# Reading an antibody interface on a RelE/StbE toxin

The surface covered by this antibody Fv combined a hydrophobic, largely helical patch, a polar helix end running into a short loop, and a second loop bearing a tyrosine and an aspartate. It belonged to a Pseudomonas mRNA interferase toxin of the RelE/StbE family, from a type II toxin-antitoxin system.

Target sequence: MFKIQTTEQFRADFRLQLSRGPDLAAFKDVVRHLEKQLPLPPRHCDGQLVGAPGRWCCLVSYDWWLIYQCDIRAGAITLEQTGPHSYLFE

Starting design: VH: QVQLVQSGAEVKKPGASVKVSCKGSGYTFTDYYIHWVRQAPGQRLEWIGEINPKVGEGKYNQKFKGRVTLTVDISASTAYMELSSLRSEDTAVYYCARIGEEDLGLIWGQGTLVTVSS VL: DVVMTQSPLSLPVTPGEPASISCRSSQSLKEYLGIMLLNWYLQKPGQSPQLLIYGASKRASGVPDRFSGSGSGTDFTLKISRVEAEDVGVYYCMQWWESPRTFGQGTKVEIK

Predicted complex (target, then binder):
Amino acid sequence: MFKIQTTEQFRADFRLQLSRGPDLAAFKDVVRHLEKQLPLPPRHCDGQLVGAPGRWCCLVSYDWWLIYQCDIRAGAITLEQTGPHSYLFE
Amino acid sequence: QVQLVQSGAEVKKPGASVKVSCKGSGYTFTDYYIHWVRQAPGQRLEWIGEINPKVGEGKYNQKFKGRVTLTVDISASTAYMELSSLRSEDTAVYYCARIGEEDLGLIWGQGTLVTVSS
Amino acid sequence: DVVMTQSPLSLPVTPGEPASISCRSSQSLKEYLGIMLLNWYLQKPGQSPQLLIYGASKRASGVPDRFSGSGSGTDFTLKISRVEAEDVGVYYCMQWWESPRTFGQGTKVEIK
Repeated sequence: MFKIQTTEQFRADFRLQLSRGPDLAAFKDVVRHLEKQLPLPPRHCDGQLVGAPGRWCCLVSYDWWLIYQCDIRAGAITLEQTGPHSYLFE
Repeated sequence: QVQLVQSGAEVKKPGASVKVSCKGSGYTFTDYYIHWVRQAPGQRLEWIGEINPKVGEGKYNQKFKGRVTLTVDISASTAYMELSSLRSEDTAVYYCARIGEEDLGLIWGQGTLVTVSS
Repeated sequence: DVVMTQSPLSLPVTPGEPASISCRSSQSLKEYLGIMLLNWYLQKPGQSPQLLIYGASKRASGVPDRFSGSGSGTDFTLKISRVEAEDVGVYYCMQWWESPRTFGQGTKVEIK
């Protein structure tokens, strides 16, 4: 199983996102897939970021995105940023 | 300041429905889920469900067997909880709530007493 | 569902004495990505519940330092070092680890 790491930015983002009251079930399921190196179901719209090998963006649930880095050689997933589309990309 | 103001007390007969309102102010209403919690006399607090005001999509505690419908009116910054097929055991204080940003604790409305009696 | 079990359910105390309330979960509640998802609330008579402790151990704003929380895994404790008359009410633990969100039964603290 891959180890899950977080950045300081992710932890701040995640706390802010939790304050909005979303159900954690979808997020936990995404993380479980990443730990087990399982493909995310199509509903999560997983995609590699342009020009950034090993960095991905997926939809956790409505207007909740996750940016993460996958380092296959290190066997690690690093959660980098999360939140609404406007918070992350605007 | 963040404030949730609920509609007044209701008295209903078994088999009727009730709709409780929760008006949010002091924040951007569509940015935060509204949760609903009830407390029957002498009983524990019980989470009913939550709604995302941006989409109008609710998630429910399965315990309520589809008797609850959560809705919002964005233009009025108001959330609603409708409970149908009322029974005497539905007599309770019903609260709406929002999550606080720093402490992740609930910010509660004042509560709405719903009494179901024949 | 994660079941939260409090003990005692009734706690008569003499003012100035300590009090301790236990909350046990049916599943281990670990820090999830650095965040502990367990809170304590006090519901004073005739009022809505108010946040007392968050993250299992952190006092909410304005909460006196006689209140403290501790614990991890399945076992959590709220302590009041010296009970005062204003501390009467029902104390609840609450978990956000799983959906549905669940509360303990409550512990009624009253002056004897």

All structures and outcomes were computational predictions, untested by experiment. Each trial modified the incumbent, the best design up to that point. Numbering is sequential along each chain, not by an antibody scheme. Binder residues are marked heavy or light, and all others belong to the target.

## Heavy loops at the helix end and the Tyr62 loop

In trial 1, heavy Tyr32His + heavy Lys54Glu ranked better and became the incumbent. The tyrosine had rested against Ser19 and Arg20; histidine kept the Arg20 contact and hydrogen-bonded to the Ser19 backbone. At heavy 54, a Tyr62 contact and a salt bridge to Asp63 gave way to two neighboring negative charges. The new hydrogen bond seemed the likelier benefit, although the substitutions were not separated.

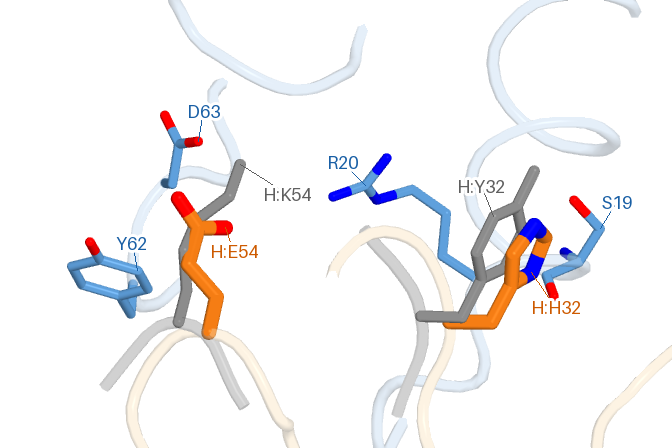
Heavy Tyr32His + heavy Lys54Glu beside Ser19, Arg20, Tyr62 and Asp63, with old side chains gray, new ones orange and target residues blue. Throughout, dashed lines are the polar contacts of just the one model drawn; only those that persist from model to model count as bonds in the text.

Trial 2, heavy Glu54Lys + light Glu98Asp, ranked about level and was not kept. Lysine recovered Tyr62 and the Asp63 salt bridge, either acid at light 98 only grazed Lys28, and heavy Tyr33 lost its packing against Arg20. Restoring the charge pair brought no net gain, which pointed to the histidine as the useful part of trial 1.

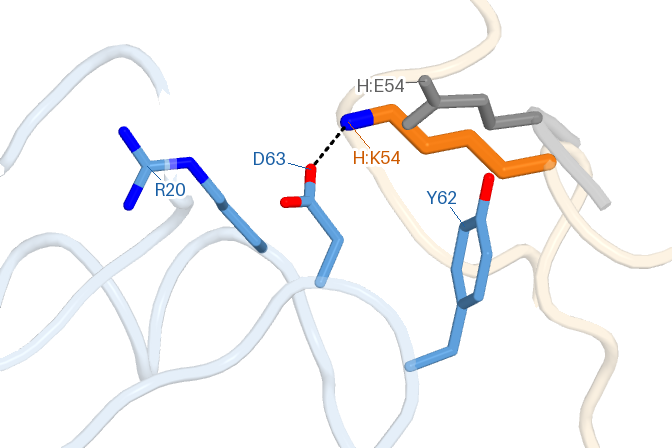
Heavy Glu54Lys with Arg20, Tyr62 and Asp63.

## Light CDR1 around Phe14

Heavy Asp31Glu + light Ile35Val, trial 3, was predicted to be tolerated, leaving the incumbent in place. Heavy 31 exchanged its salt bridge with Arg20 for a backbone hydrogen bond. Valine preserved the nonpolar contact with Phe14 and also met Leu18, while heavy Glu102 lost a backbone hydrogen bond to Arg15.

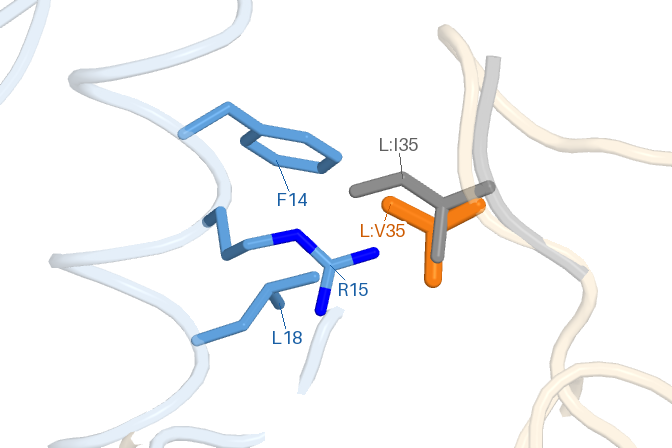
Light Ile35Val near Phe14, Arg15 and Leu18.

Trial 4 introduced heavy Val55Ile + light Tyr32Gln, which was predicted to be advantageous and was carried forward. Isoleucine lay against Tyr62 as valine had, and heavy Glu54 now joined it there. Glutamine gave up the tyrosine's contacts with Phe27 and Lys28 and only brushed Phe14. A closer fit around Tyr62 may have helped, but the contacts did not explain why losing the aromatic ring was affordable.

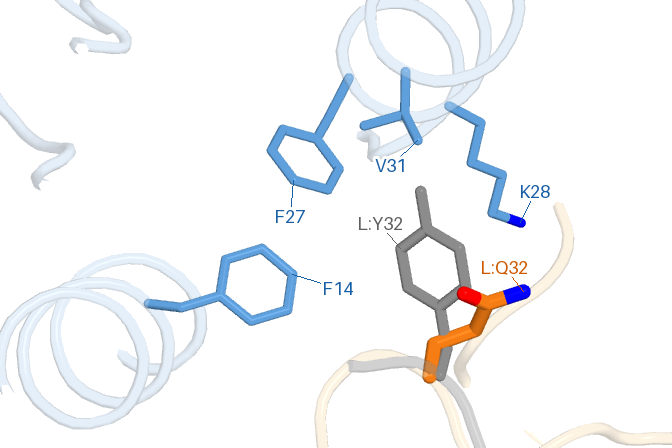
Light Tyr32Gln facing Phe14, Phe27, Lys28 and Val31.

## Heavy CDR1 along Ser19 to Pro22

With heavy Asp31Glu + heavy His32Tyr, trial 5 ranked far worse. Heavy 31 lost its backbone hydrogen bond to Arg20, and tyrosine replaced the hydrogen bond to Ser19 with simple packing against Ser19 and Arg20. Since heavy Asp31Glu had been tolerated in trial 3, suspicion fell on removing histidine, whose compact ring carries nitrogens suited to bonding with exposed backbone.

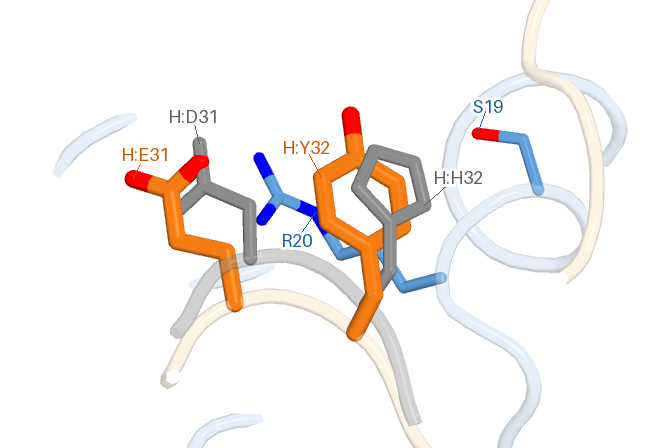
Heavy Asp31Glu + heavy His32Tyr beside Ser19 and Arg20.

Heavy Tyr33Ile + heavy Asn52Trp was predicted to be severely damaging in trial 6. Isoleucine kept the main-chain hydrogen bond with Arg20 and touched Arg20 and Gly21, but no longer reached Pro22. Tryptophan pressed against Arg20 and Tyr62, where asparagine had only skimmed Tyr62. Meanwhile heavy Glu50 lost its hydrogen bond to the Asp23 backbone, and heavy Glu54 left Tyr62. Either the missing ring or the added bulk could have unsettled these neighbors.

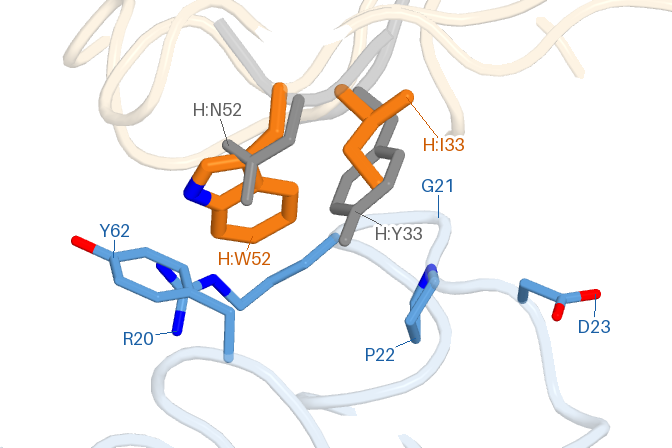
Heavy Tyr33Ile + heavy Asn52Trp with Arg20, Gly21, Pro22, Asp23 and Tyr62.

## Light CDR3 at Lys28

Trial 7, light Trp97Asp + light Ser99Asn, left the ranking essentially unchanged and was not adopted. Aspartate surrendered the tryptophan's packing with Phe14, Leu24 and Lys28, but retained the backbone hydrogen bond to Lys28 and added a salt bridge to it. Light 99 remained marginal to Asp23, and light Tyr54 gained a hydrogen bond to Arg15. Polar gains apparently offset the nonpolar losses.

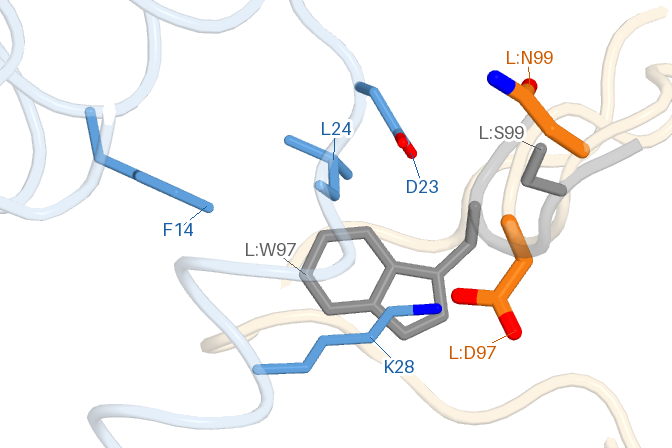
Light Trp97Asp + light Ser99Asn near Phe14, Asp23, Leu24 and Lys28.

## The stretch from Leu18 to Asp23

Alone in trial 8, heavy Tyr33Ser ranked far worse. Contact with Gly21 and Pro22 disappeared, and the main-chain hydrogen bond slipped from Arg20 to Ser19. Although heavy His32 gained a hydrogen bond to Ser19, Asp23 lost both its hydrogen bond with heavy Glu50 and its salt bridge with heavy Lys59. Glycine and proline offer a good seat for a flat ring, so the tyrosine probably helped hold this loop in register.

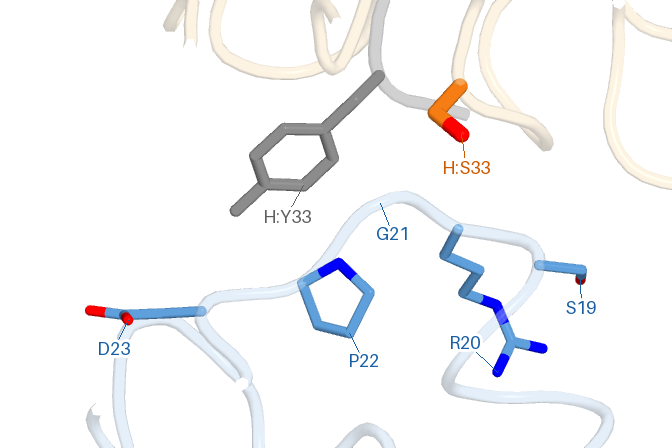
Heavy Tyr33Ser along target residues Ser19 to Asp23.

Severe damage was predicted for heavy Glu50Asp + light Leu37Lys in trial 9. The shorter acid no longer reached the Asp23 backbone, and lysine scarcely met Leu18, against which the leucine had nestled. Packing of heavy Glu54 with Tyr62 and heavy Lys59 with Asp23 also lapsed. Lost reach and a charge beside a hydrophobic residue were both plausible causes.

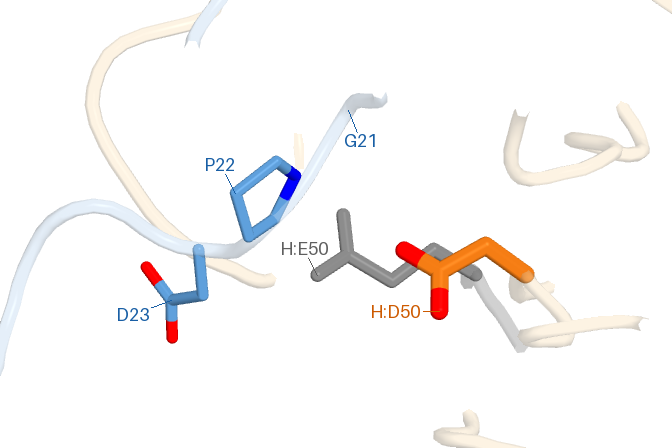
Heavy Glu50Asp beside Gly21, Pro22 and Asp23.

Trial 10 combined heavy Thr28Asn + heavy His32Tyr and ranked far worse. Neither residue at heavy 28 made lasting contact with the target, while tyrosine again lay against Ser19 and Arg20 without the backbone hydrogen bond. Two large setbacks sharing one substitution strengthened the case for histidine.

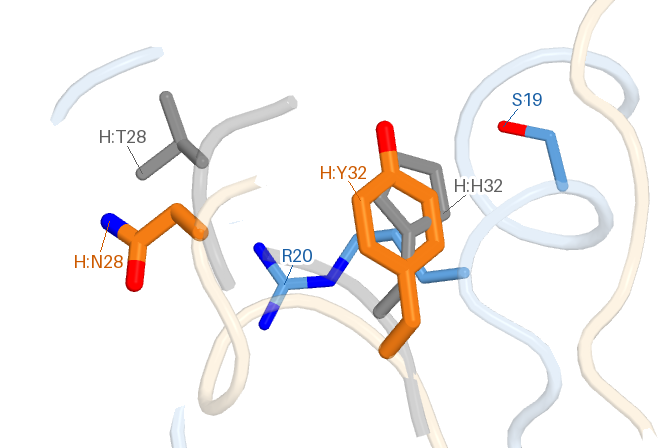
Heavy Thr28Asn + heavy His32Tyr with Ser19 and Arg20.

## Heavy CDR2 and the light chain's hydrophobic contacts

Heavy Glu54Arg + light Leu37Glu ranked worse in trial 11. Arginine stayed against Tyr62 and removed the like-charge pairing with Asp63, but light 37 lost Leu18 altogether, and heavy Glu50 lost its hydrogen bond to Asp23. Both charges at light 37 had now accompanied setbacks, suggesting that Leu18 preferred a nonpolar partner, though neither had been tested alone.

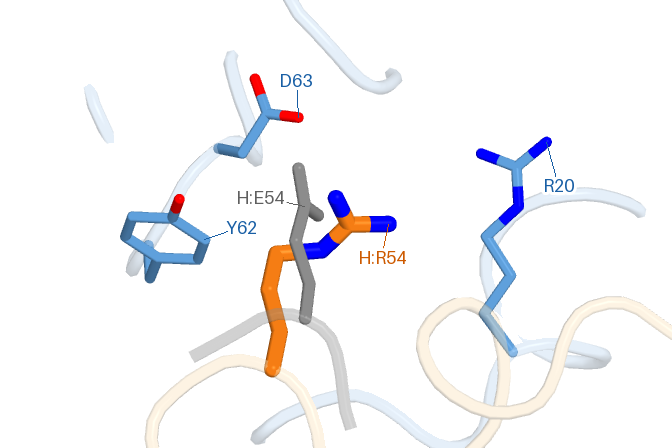
Heavy Glu54Arg near Arg20, Tyr62 and Asp63.

In trial 12, heavy Glu54Arg + light Trp97Tyr was predicted to be damaging. This time arginine left Tyr62 and made only glancing contact with Asp63. Tyrosine preserved the interactions with Lys28 but lost Phe14 and Leu24, while light Gln32 settled against Phe14. Unlike aspartate in trial 7, the tyrosine offered no compensating salt bridge, although the arginine could equally have been responsible.

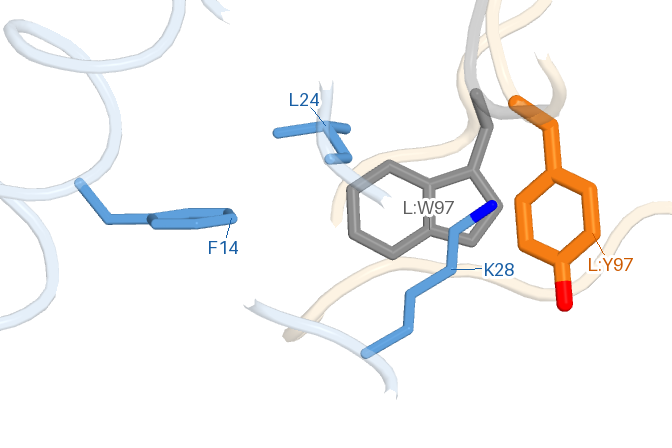
Light Trp97Tyr with Phe14, Leu24 and Lys28.

Heavy Ile55Thr + light Leu33Phe, trial 13, was predicted to be tolerated and did not displace the incumbent. Threonine maintained the Tyr62 contact. Phenylalanine occupied the leucine's site among Thr6, Phe10, Phe14, Phe27 and Leu79 and extended to Val31. This hydrophobic pocket seemed to accept a larger side chain without an evident reward.

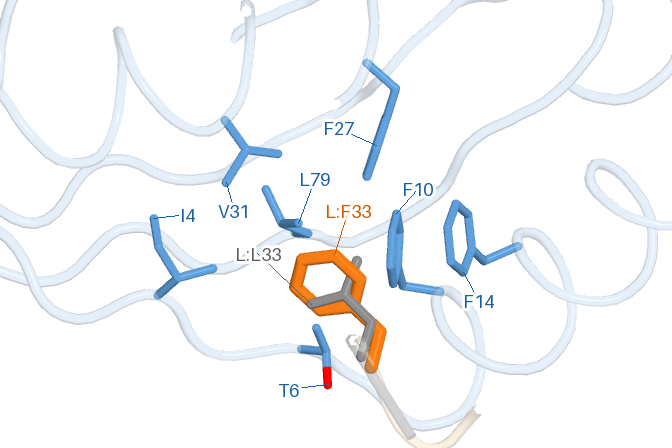
Light Leu33Phe among Ile4, Thr6, Phe10, Phe14, Phe27, Val31 and Leu79.

## The CDR3 loops around Gly21 and Leu18

Trial 14 made a single substitution, light Arg101Trp, which ranked better and entered the incumbent. Arginine had hydrogen-bonded to the backbone of Gly21 and Pro22, whereas tryptophan had no persistent target contact. Heavy Glu50 gained packing against Asp23, and heavy Glu101 lost it against Ser19. These contacts did not readily explain the gain; an indirect effect on how the heavy and light domains fitted together was one possibility.

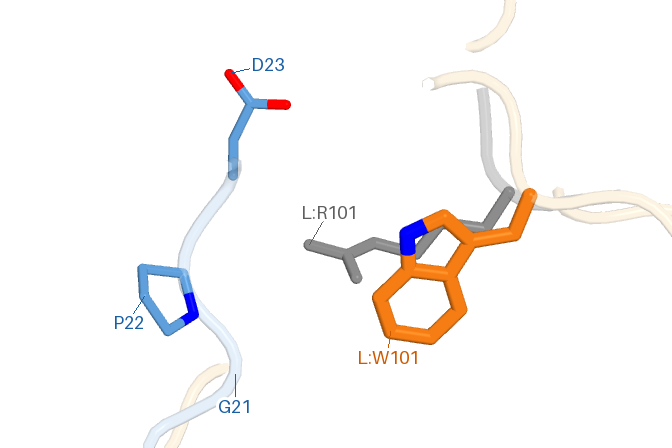
Light Arg101Trp with Gly21, Pro22 and Asp23.

Heavy Tyr33Gly + heavy Ile99Val ranked worse in trial 15. Glycine preserved the main-chain hydrogen bond with Arg20 but had no side chain to cover Gly21 and Pro22. Valine held Ser19 and lost Gly21. As in trial 6, the backbone bond alone appeared insufficient to replace the tyrosine.

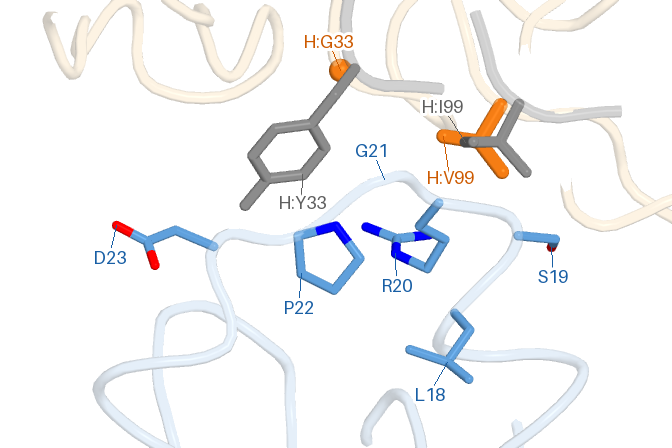
Heavy Tyr33Gly + heavy Ile99Val along target residues Leu18 to Asp23.

For light Glu31Pro + light Trp96Leu, trial 16, the predicted damage was large. Light 31 had no stable target contact in either form. Leucine lost the tryptophan's contact with Leu18 and merely brushed Leu24, and heavy Glu50 lost its packing against Asp23. Heavy Glu101 regained Ser19 and light Ser99 hydrogen-bonded to Asp23, without rescuing the design. Uncovering Leu18 may have been costly, or proline may have distorted light CDR1.

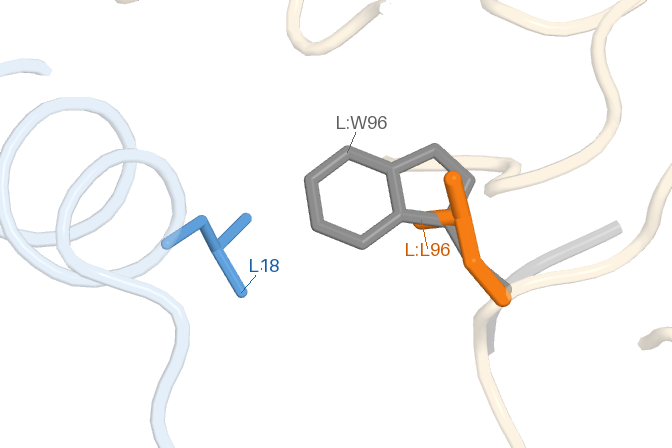
Light Trp96Leu beside Leu18.

## The interface as a whole

The best design came from trial 14. It carried heavy Tyr32His + heavy Lys54Glu + heavy Val55Ile + light Tyr32Gln + light Arg101Trp, ranked far better than the start, and had a confidently predicted interface.

Final design: VH: QVQLVQSGAEVKKPGASVKVSCKGSGYTFTDHYIHWVRQAPGQRLEWIGEINPEIGEGKYNQKFKGRVTLTVDISASTAYMELSSLRSEDTAVYYCARIGEEDLGLIWGQGTLVTVSS VL: DVVMTQSPLSLPVTPGEPASISCRSSQSLKEQLGIMLLNWYLQKPGQSPQLLIYGASKRASGVPDRFSGSGSGTDFTLKISRVEAEDVGVYYCMQWWESPWTFGQGTKVEIK

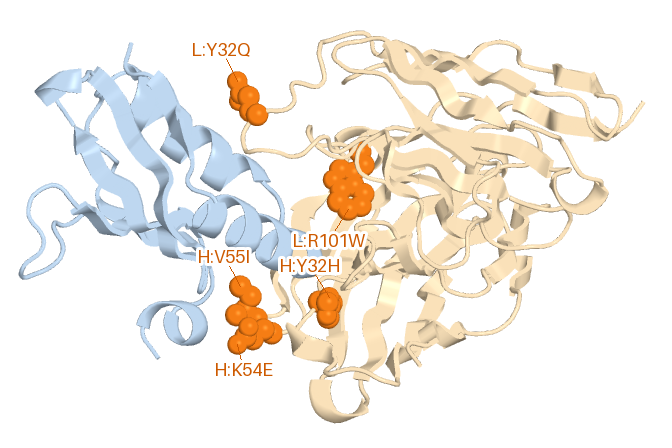
The final complex, with the target pale blue, the binder pale orange and side chains that differ from the start as orange spheres.

The predictions favored a binder that gripped the target backbone from Ser19 to Asp23. The strongest evidence supported tyrosine at heavy 33 over Gly21 and Pro22, and histidine at heavy 32 bonding to Ser19. Less directly, they favored a glutamate at heavy 50 long enough to reach the Asp23 backbone, with heavy Lys59 supplying a salt bridge.

On the hydrophobic patch, they favored nonpolar cover for Leu18 from light Leu37 and light Trp96, and accepted leucine or phenylalanine at light 33. Tryptophan was preferred to arginine at light 101 despite lacking steady contact. Heavy 54 accepted glutamate or lysine, and light 97 tryptophan or aspartate.

The changes to avoid were shrinking heavy 33 and returning heavy 32 to tyrosine. Paired trials also cautioned against shortening heavy 50, charging light 37, placing arginine at heavy 54, and combining proline at light 31 with leucine at light 96. An added salt bridge or extra packing did not reliably improve predicted binding.